User: The target is a heme utilization protein from Rhodoblastus, possibly a single domain of it: MRAVRRLVPLLVLLPFAALAQDGGLASKAYDGKWRVAVQTTVGDCAPATDVVVTVKDAKIVAVSAGGIDSWGYIDAANTVVGRFSQGERAMRANGAVKGDSASGAWSANTDYCGGRWTATRAN

The starting binder is an antibody Fv: VH: QVQLVQSGAEVKKPGASVKVSCKGSGYNFTKKIMHWVRQAPGQRLEWIGEIYPKLGKTKYNQKFKGRVTLTVDISASTAYMELSSLRSEDTAVYYCARRERGIDFGIWGQGTLVTVSS VL: DVVMTQSPLSLPVTPGEPASISCRSSQSLLDMYGVNALNWYLQKPGQSPQLLIYGASNRFSGVPDRFSGSGSGTDFTLKISRVEAEDVGVYYCMQYLNLVPTFGQGTKVEIK

Folding the sequences together gives this model.
């Protein structure tokens, strides 16, 4: 087996996305807490507010608001993907990180609104 | 300037239907979600549902599922709540309320008394 | 369903004195925007409800500054620093965490 060049198929049922997920994440340099400001630009959602998001191993692992199901990551191209839900309410966020800052757009179809988000390192 | 004016009181028999109207004025009717809330005598307020006039999308309290229908007539700036298969416990004052930010009911209609009696 | 529990259910007051109403939820009301999804309403006798406080602590437009809201998570308080005769009526807390509003039982405030 000249599997040396064919080590790519680690798991027969591993889809392309699963392999990309493990090998396509950003460095741990972005790990830590981020203060995220959420601003509504479309629809009548709440005014701008702050939440704290915790990143570990380039993945979103916690949000300061309780009862939030969160999922997301920062990829090797510094792209940010986030998905958050609280009961039937859901928010999707996409954007990019650059140095100690990040920004992007969000939408919440359950709330009929969307807007921008910005983030900076929290201590 | 912003007003929600509801239709007048109704007396209905059990098993009938009632359709309450709510005319909005002083704002862009299509841009604001309209909610419906009721209050039976001596009871707490109870949310019925919402409609977004721009999209025609509705959401209902599961308690009323299958008996309530929310609609709008955009050209008349009017929302409607229809409740079918009426029971005596449906006797209540029915309110329309405009969603502000979040689910903040900042503007309310004057209420419509619906009495269900045999 | 998120259950809202108010206390007291009846609150006789003397004009000029403070009043305090408690509201407790069966689960945290802190939402994904960082807002406590909790509002206070007053229903004066014979009137529609009117919004007093939104997001637990923000006074709605035109609401006198003697009304204040506080609390977070599961425990919330509405305070009236000096009750006036016009403040009589039933006070309701309401949650909207999952976009399905539920109200407390109400607190009837009346002059004793």
């Amino acid at each position: 087996m000249r599997a040396v060049r064919r080590l790519v198929p680690l798991l027969v049922l591993l889809p392309f996305a699963a392999l990309a997920q493990d090998g396509g994440l950003a460095s741990k340099a972005y790990d830590g807490k981020w203060r995220v400001a959420v601003q509504t630009t479309v629809g009548d959602c709440a005014p701008a507010t702050d939440v704290v998001v915790t990143v570990k191993d380039a993945k979103i692992v916690a949000v300061s608001a309780g009862g939030i199901d969160s999922w997301g990551y920062i990829d090797a191209a510094n792209t940010v993907v986030g998905r958050f839900s609280q009961g039937e309410r859901a928010m999707r966020a996409n954007g990019a990180v650059k140095g100690d800052s990040a920004s992007g757009a969000w939408s919440a179809n359950t709330d009929y609104c969307g807007g921008r988000w910005t983030a900076t390192r929290a201590n | 300037q912003v007003q929600l004016v509801q239709s007048g009181a109704e007396v209905k028999k059990p098993g009938a239907s009632v359709k309450v109207s709510c005319k909005g004025s002083g704002y862009n009717f299509t841009k604001k979600i309209m909610h419906w809330v009721r209050q039976a005598p001596g009871q707490r307020l109870e949310w019925i549902g919402e409609i977004y006039p721009k999209l025609g999308k509705t959401k209902y309290n599961q308690k009323f599922k299958g008996r309530v229908t929310l609609t709008v007539d955009i050209s008349a700036s009017t929302a409607y709540m229809e409740l079918s298969s009426l029971r005596s416990e449906d006797t209540a004052v029915y309110y329309c309320a405009r969603r502000e930010r979040g689910i903040d009911f900042g503007i309310w209609g004057q209420g419509t008394l619906v009495t269900v009696s045999s | 369903d998120v259950v809202m529990t108010q206390s007291p259910l009846s609150l006789p007051v003397t004009p000029g004195e403070p009043a305090s109403i408690s509201c407790r939820s069966s689960q945290s009301l802190l939402d994904m925007y960082g807002v406590n999804a909790l509002n206070w309403y007053l229903q004066k006798p014979g009137q529609s409800p009117q919004l007093l406080i939104y997001g637990a602590s923000n006074r709605f437009s035109g609401v006198p500054d003697r009304f204040s809201g506080s609390g977070s998570g599961t425990d919330f308080t509405l305070k009236i620093s000096r009750v006036e005769a016009e403040d009589v009526g039933v006070y309701y807390c309401m949650q909207y965490l999952n976009l399905v509003p539920t109200f407390g039982q109400g607190t009837k405030v009346e002059i004793k």

Where is the site?

Advisor: All structures and binding effects here are computed, not measured. The site spans target strands and loops, including Asp44, the stretch from Phe84 to Met91, and Tyr112. Binder residues are marked VH or VL and numbered sequentially along each chain; unmarked residues are the target's.

User: How would you classify VL p.Pro101Phe?

Advisor: Strongly affinity-enhancing, by prediction, so it becomes the working design. Neither residue at this CDR-L3 position steadily touches the target. CDR-L1 gains packing against Gly66, Phe84 and Ala48, while VL Leu97 loses its Gln86 and Arg89 contacts. The benefit may come indirectly, from repositioned loops.

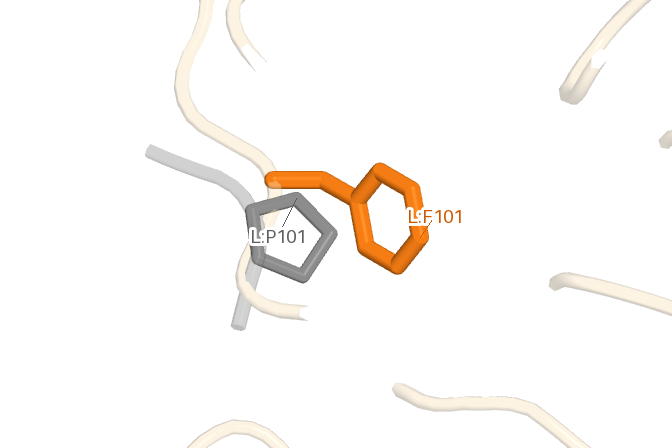
VL p.Pro101Phe, old side chain gray and new orange, with no target residue (otherwise blue) near enough to draw. Only one of the repeated predictions is pictured each time, with dashes for its possible hydrogen bonds; a bond that most other predictions lack is treated as absent in the text.

User: Would VH p.Gly102Tyr make a stronger or weaker binder?

Advisor: Much weaker, as modelled. This CDR-H3 glycine hydrogen-bonds through its backbone to Asp44 and Ala46. The mutant cannot be placed reliably; perhaps such a close approach leaves no room for a ring.

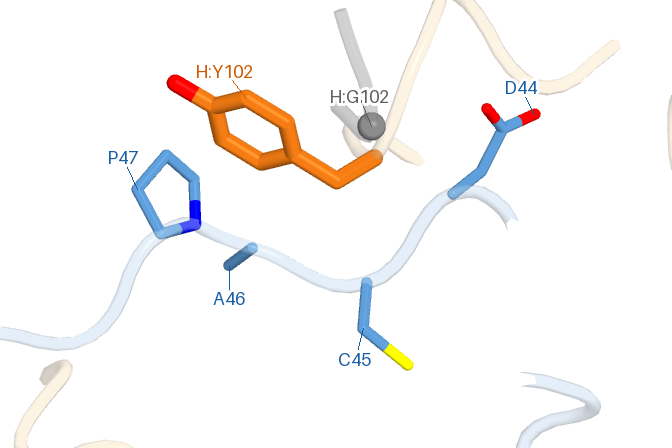
VH p.Gly102Tyr beside target Asp44 through Pro47.

User: Good or bad for binding: VL p.Asn98Asp?

Advisor: Very bad, the prediction says. In CDR-L3, asparagine grazes Gln86, Gly87 and Arg89, whereas aspartate packs against Gly87. Backbone bonds from VH Gly102 to Ala46 and VL Tyr33 to Thr49 disappear, which may outweigh that packing in this background.

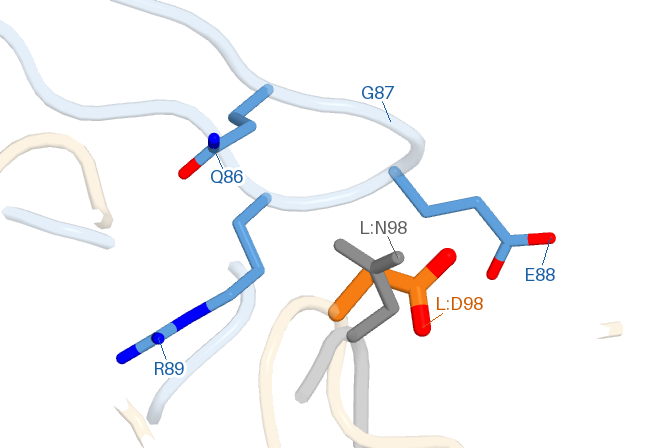
VL p.Asn98Asp beside target Gln86 through Arg89.

User: How's binding affected by VH p.Tyr52Phe + VL p.Asp31Thr?

Advisor: Negatively, in the model. Either CDR-H2 ring rests against Tyr112. In CDR-L1, threonine gives up aspartate's salt bridge to Arg89 and backbone bond to Gly66, and only brushes the target. The two replacements come together, so neither can be singled out.

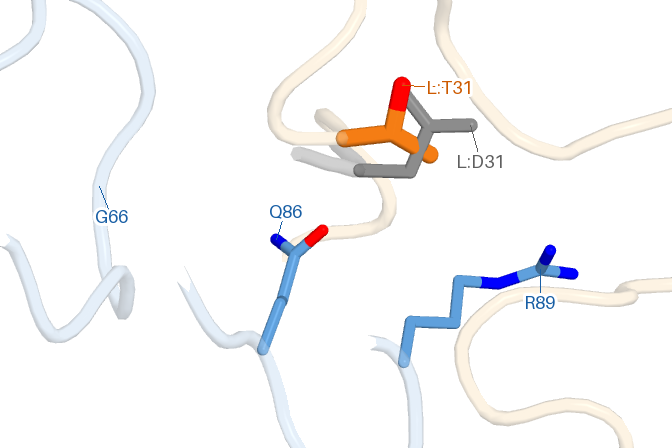
VL p.Asp31Thr with target Gly66, Gln86 and Arg89.

User: Is VH p.Ile33Phe + VH p.Arg101His a gain, a loss or neutral?

Advisor: A large predicted loss. The CDR-H1 phenylalanine meets Tyr112 as isoleucine does, and the CDR-H3 histidine, like arginine, only skims the Asp44 loop. VH Lys59 even gains a salt bridge to Glu88, so the contacts don't explain the drop.

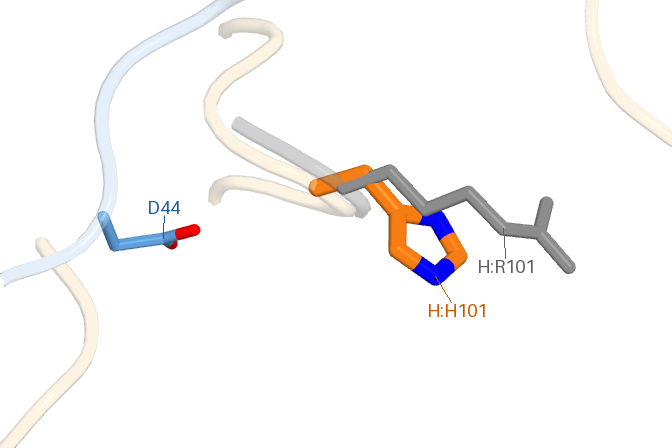
VH p.Arg101His near target Asp44.

User: How would you classify VH p.Lys32Gly?

Advisor: Sharply affinity-reducing, by computation. The CDR-H1 lysine lies against Asp44 and forms a salt bridge with it, and the mutant has no trustworthy pose. Losing that charge pair, and perhaps loosening the loop, plausibly removes an anchor.

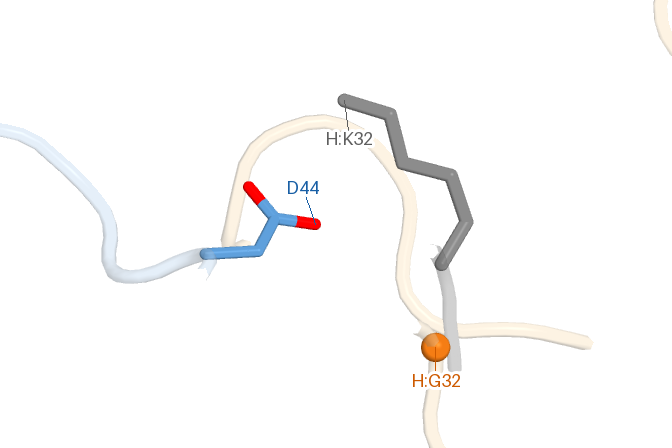
VH p.Lys32Gly near target Asp44.

User: With VL p.Tyr33Leu, is the binder stronger or weaker?

Advisor: Weaker, as predicted. This CDR-L1 tyrosine contacts Ala48, Arg89 and Met91, hydrogen-bonds to Asp111, and pairs backbones with Thr49. Leucine keeps only Ala48 and Met91, suggesting that a smaller hydrophobic group cannot cover the same surface.

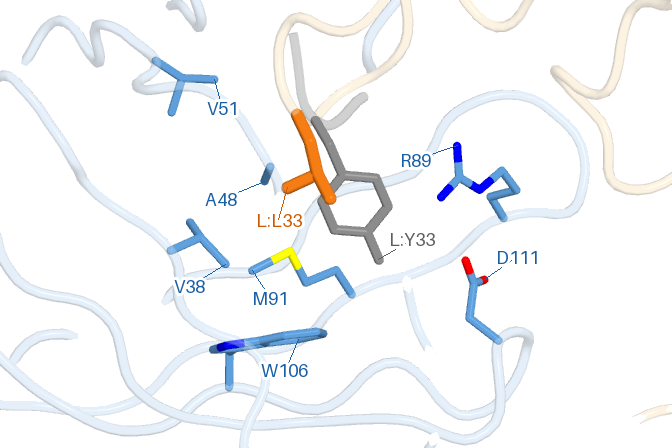
VL p.Tyr33Leu among target residues including Ala48, Arg89, Met91 and Asp111.

User: Is VL p.Asp31Gly good or bad for binding?

Advisor: Bad, by prediction. The aspartate's bonds to Gly66 and Arg89 go, and neighbouring VL Met32 and VL Tyr33 lose packing with Ala90 and Arg89 respectively. Other contacts form, but glycine may leave CDR-L1 too flexible.

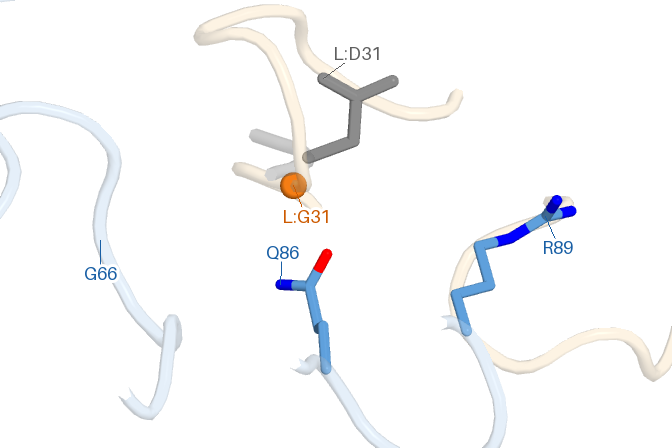
VL p.Asp31Gly with target Gly66, Gln86 and Arg89.

User: How does VH p.Arg99Lys + VL p.Asn98Asp affect binding?

Advisor: Positively, in the model, and both join the working design. The CDR-H3 lysine keeps arginine's hydrogen bond to the Asp44 backbone, while the light touch at VL 98 shifts from Gln86 toward Glu88. These contacts don't explain the improvement. Since the aspartate alone fares badly, the lysine or the combination probably matters.

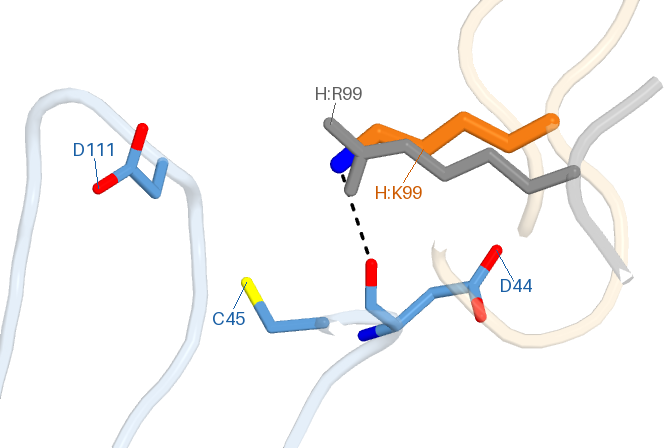
VH p.Arg99Lys with target Asp44, Cys45 and Asp111.

User: Label VL p.Asp31Asn as gain, loss or neutral.

Advisor: A predicted gain, carried into the working design. The Arg89 salt bridge goes, and asparagine only brushes Ala65, Ile68 and Gln86. However, the VL Tyr96 backbone now bonds to Arg89, and VL Asp98 engages Gly87 and the Glu88 backbone. The salt bridge thus looks dispensable here. Asparagine may preserve an aspartate-like shape that glycine and threonine lack, though those mutants have a different background.

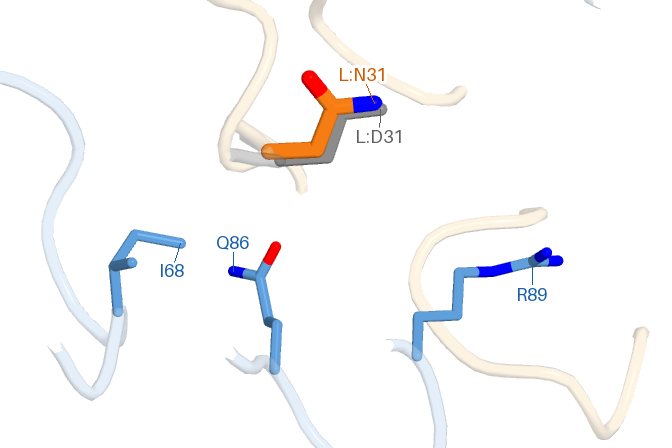
VL p.Asp31Asn with target Ile68, Gln86 and Arg89.

User: How would you classify VL p.Leu99Trp?

Advisor: Affinity-reducing, as computed. Tryptophan keeps this CDR-L3 leucine's packing with Glu88 and Arg89 and adds Thr110, but contacts to Ala46, Phe84 and Val38 vanish elsewhere. Its bulk may nudge the other loops out of place.

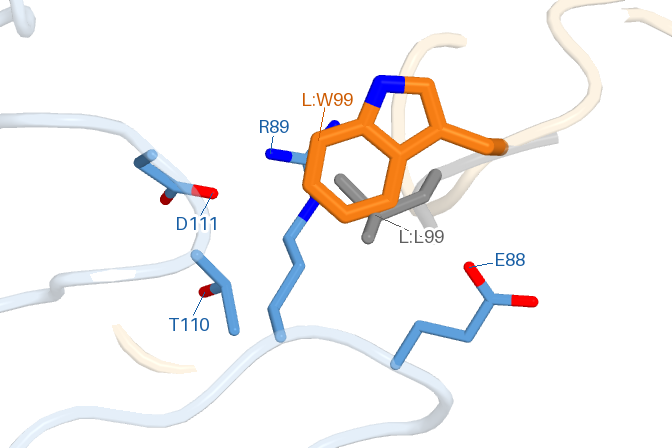
VL p.Leu99Trp with target Glu88, Arg89, Thr110 and Asp111.

User: If VL p.Tyr33Leu is made in the current working design, is binding stronger or weaker?

Advisor: Weaker again, by prediction. Leucine retains Val38, Ala48, Met91 and the Thr49 backbone bond, but no longer reaches Trp106. Both results suggest that this hydrophobic patch prefers a large aromatic ring.

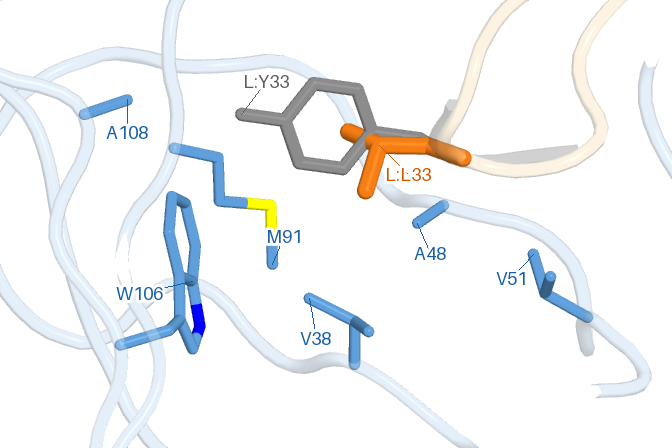
VL p.Tyr33Leu among target residues including Val38, Ala48, Met91 and Trp106.

User: Good or bad: VL p.Tyr96Ser?

Advisor: Very bad for modelled binding. The backbone bond from this CDR-L3 position to Arg89 survives, but other loops lose contacts to Ala46, Phe84 and Ala48 while gaining ones to Asp111 and Thr49. The ring may brace the binder's own loops.

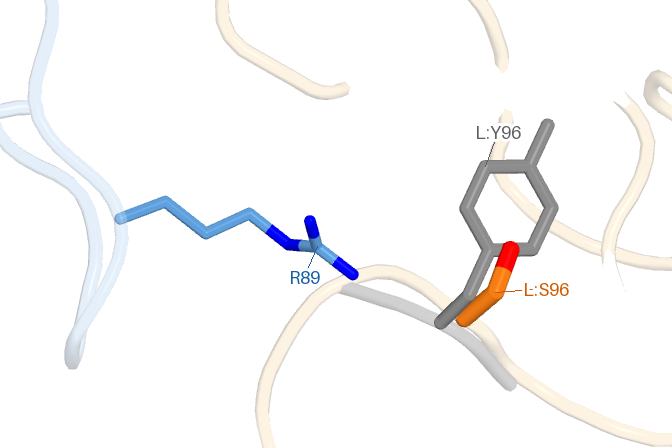
VL p.Tyr96Ser near target Arg89.

User: How's binding affected by VL p.Leu97Val?

Advisor: Negatively, the prediction says. Valine keeps this CDR-L3 residue's backbone bond to Arg89 but loses its packing against Gln86, probably because it is shorter. VH Gly102 also loses its bond to Ala46.

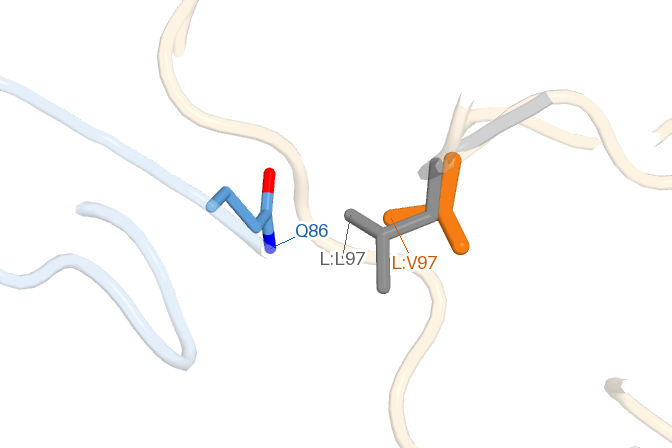
VL p.Leu97Val near target Gln86.

User: Gain, loss or neutral for VH p.Glu100Asn?

Advisor: About neutral, as computed, so the working design keeps glutamate. Neither residue at this CDR-H3 position holds a lasting target contact, which may explain the tolerance. New packing between VL Tyr54 and Pro47 brings no evident benefit.

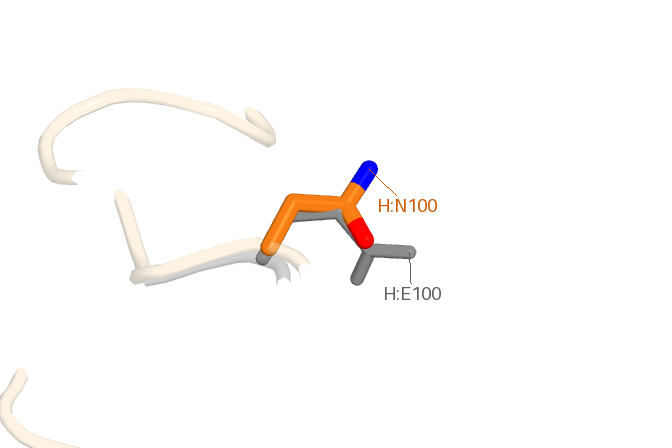
VH p.Glu100Asn, with no target residue near enough to draw.

User: How would you classify VH p.Tyr52Arg?

Advisor: Affinity-reducing, in the model. Arginine still meets Tyr112, and VH Lys59 gains packing there, but VH Leu55 and VH Lys57 lose theirs. Tyrosine may better organize CDR-H2 around that target ring.

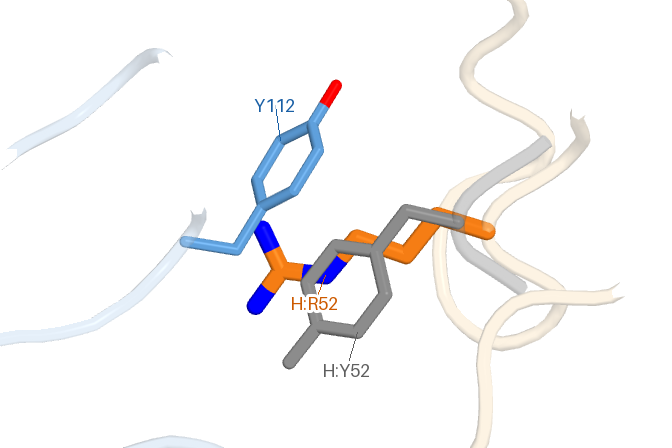
VH p.Tyr52Arg near target Tyr112.

User: Which design comes out best?

Advisor: The one carrying VH p.Arg99Lys + VL p.Asp31Asn + VL p.Asn98Asp + VL p.Pro101Phe. It is predicted to bind far better than the start, with a confidently modelled interface: VH: QVQLVQSGAEVKKPGASVKVSCKGSGYNFTKKIMHWVRQAPGQRLEWIGEIYPKLGKTKYNQKFKGRVTLTVDISASTAYMELSSLRSEDTAVYYCARKERGIDFGIWGQGTLVTVSS VL: DVVMTQSPLSLPVTPGEPASISCRSSQSLLNMYGVNALNWYLQKPGQSPQLLIYGASNRFSGVPDRFSGSGSGTDFTLKISRVEAEDVGVYYCMQYLDLVFTFGQGTKVEIK

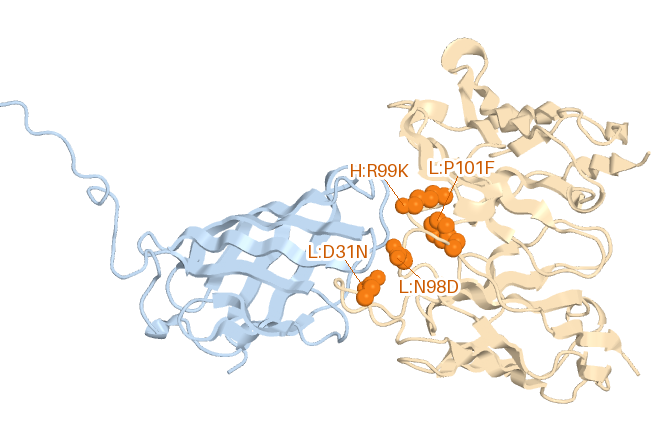
The final complex, target pale blue and binder pale orange, with side chains that differ from the start as orange spheres.

User: What does this target want from a binder?

Advisor: On VH, the predictions favor lysine at 32 to pair with Asp44, glycine at 102 for close backbone bonding, and tyrosine at 52 within the cluster around Tyr112. On VL, they favor an aromatic ring at 33 against Met91 and Trp106, and leucines at 97 and 99 along Gln86 to Arg89. VL Met32 also packs broadly, though no mutant tests it.

They also favor residues that seem to shape the loops: VL Phe101, VL Tyr96 and VL Asn31. VL Asp98 is favored only alongside VH Lys99. They argue against added bulk at VH 102 or VL 99, arginine at VH 52, glycine at VH 32 or VL 31, and smaller side chains at VL 33, 96 or 97.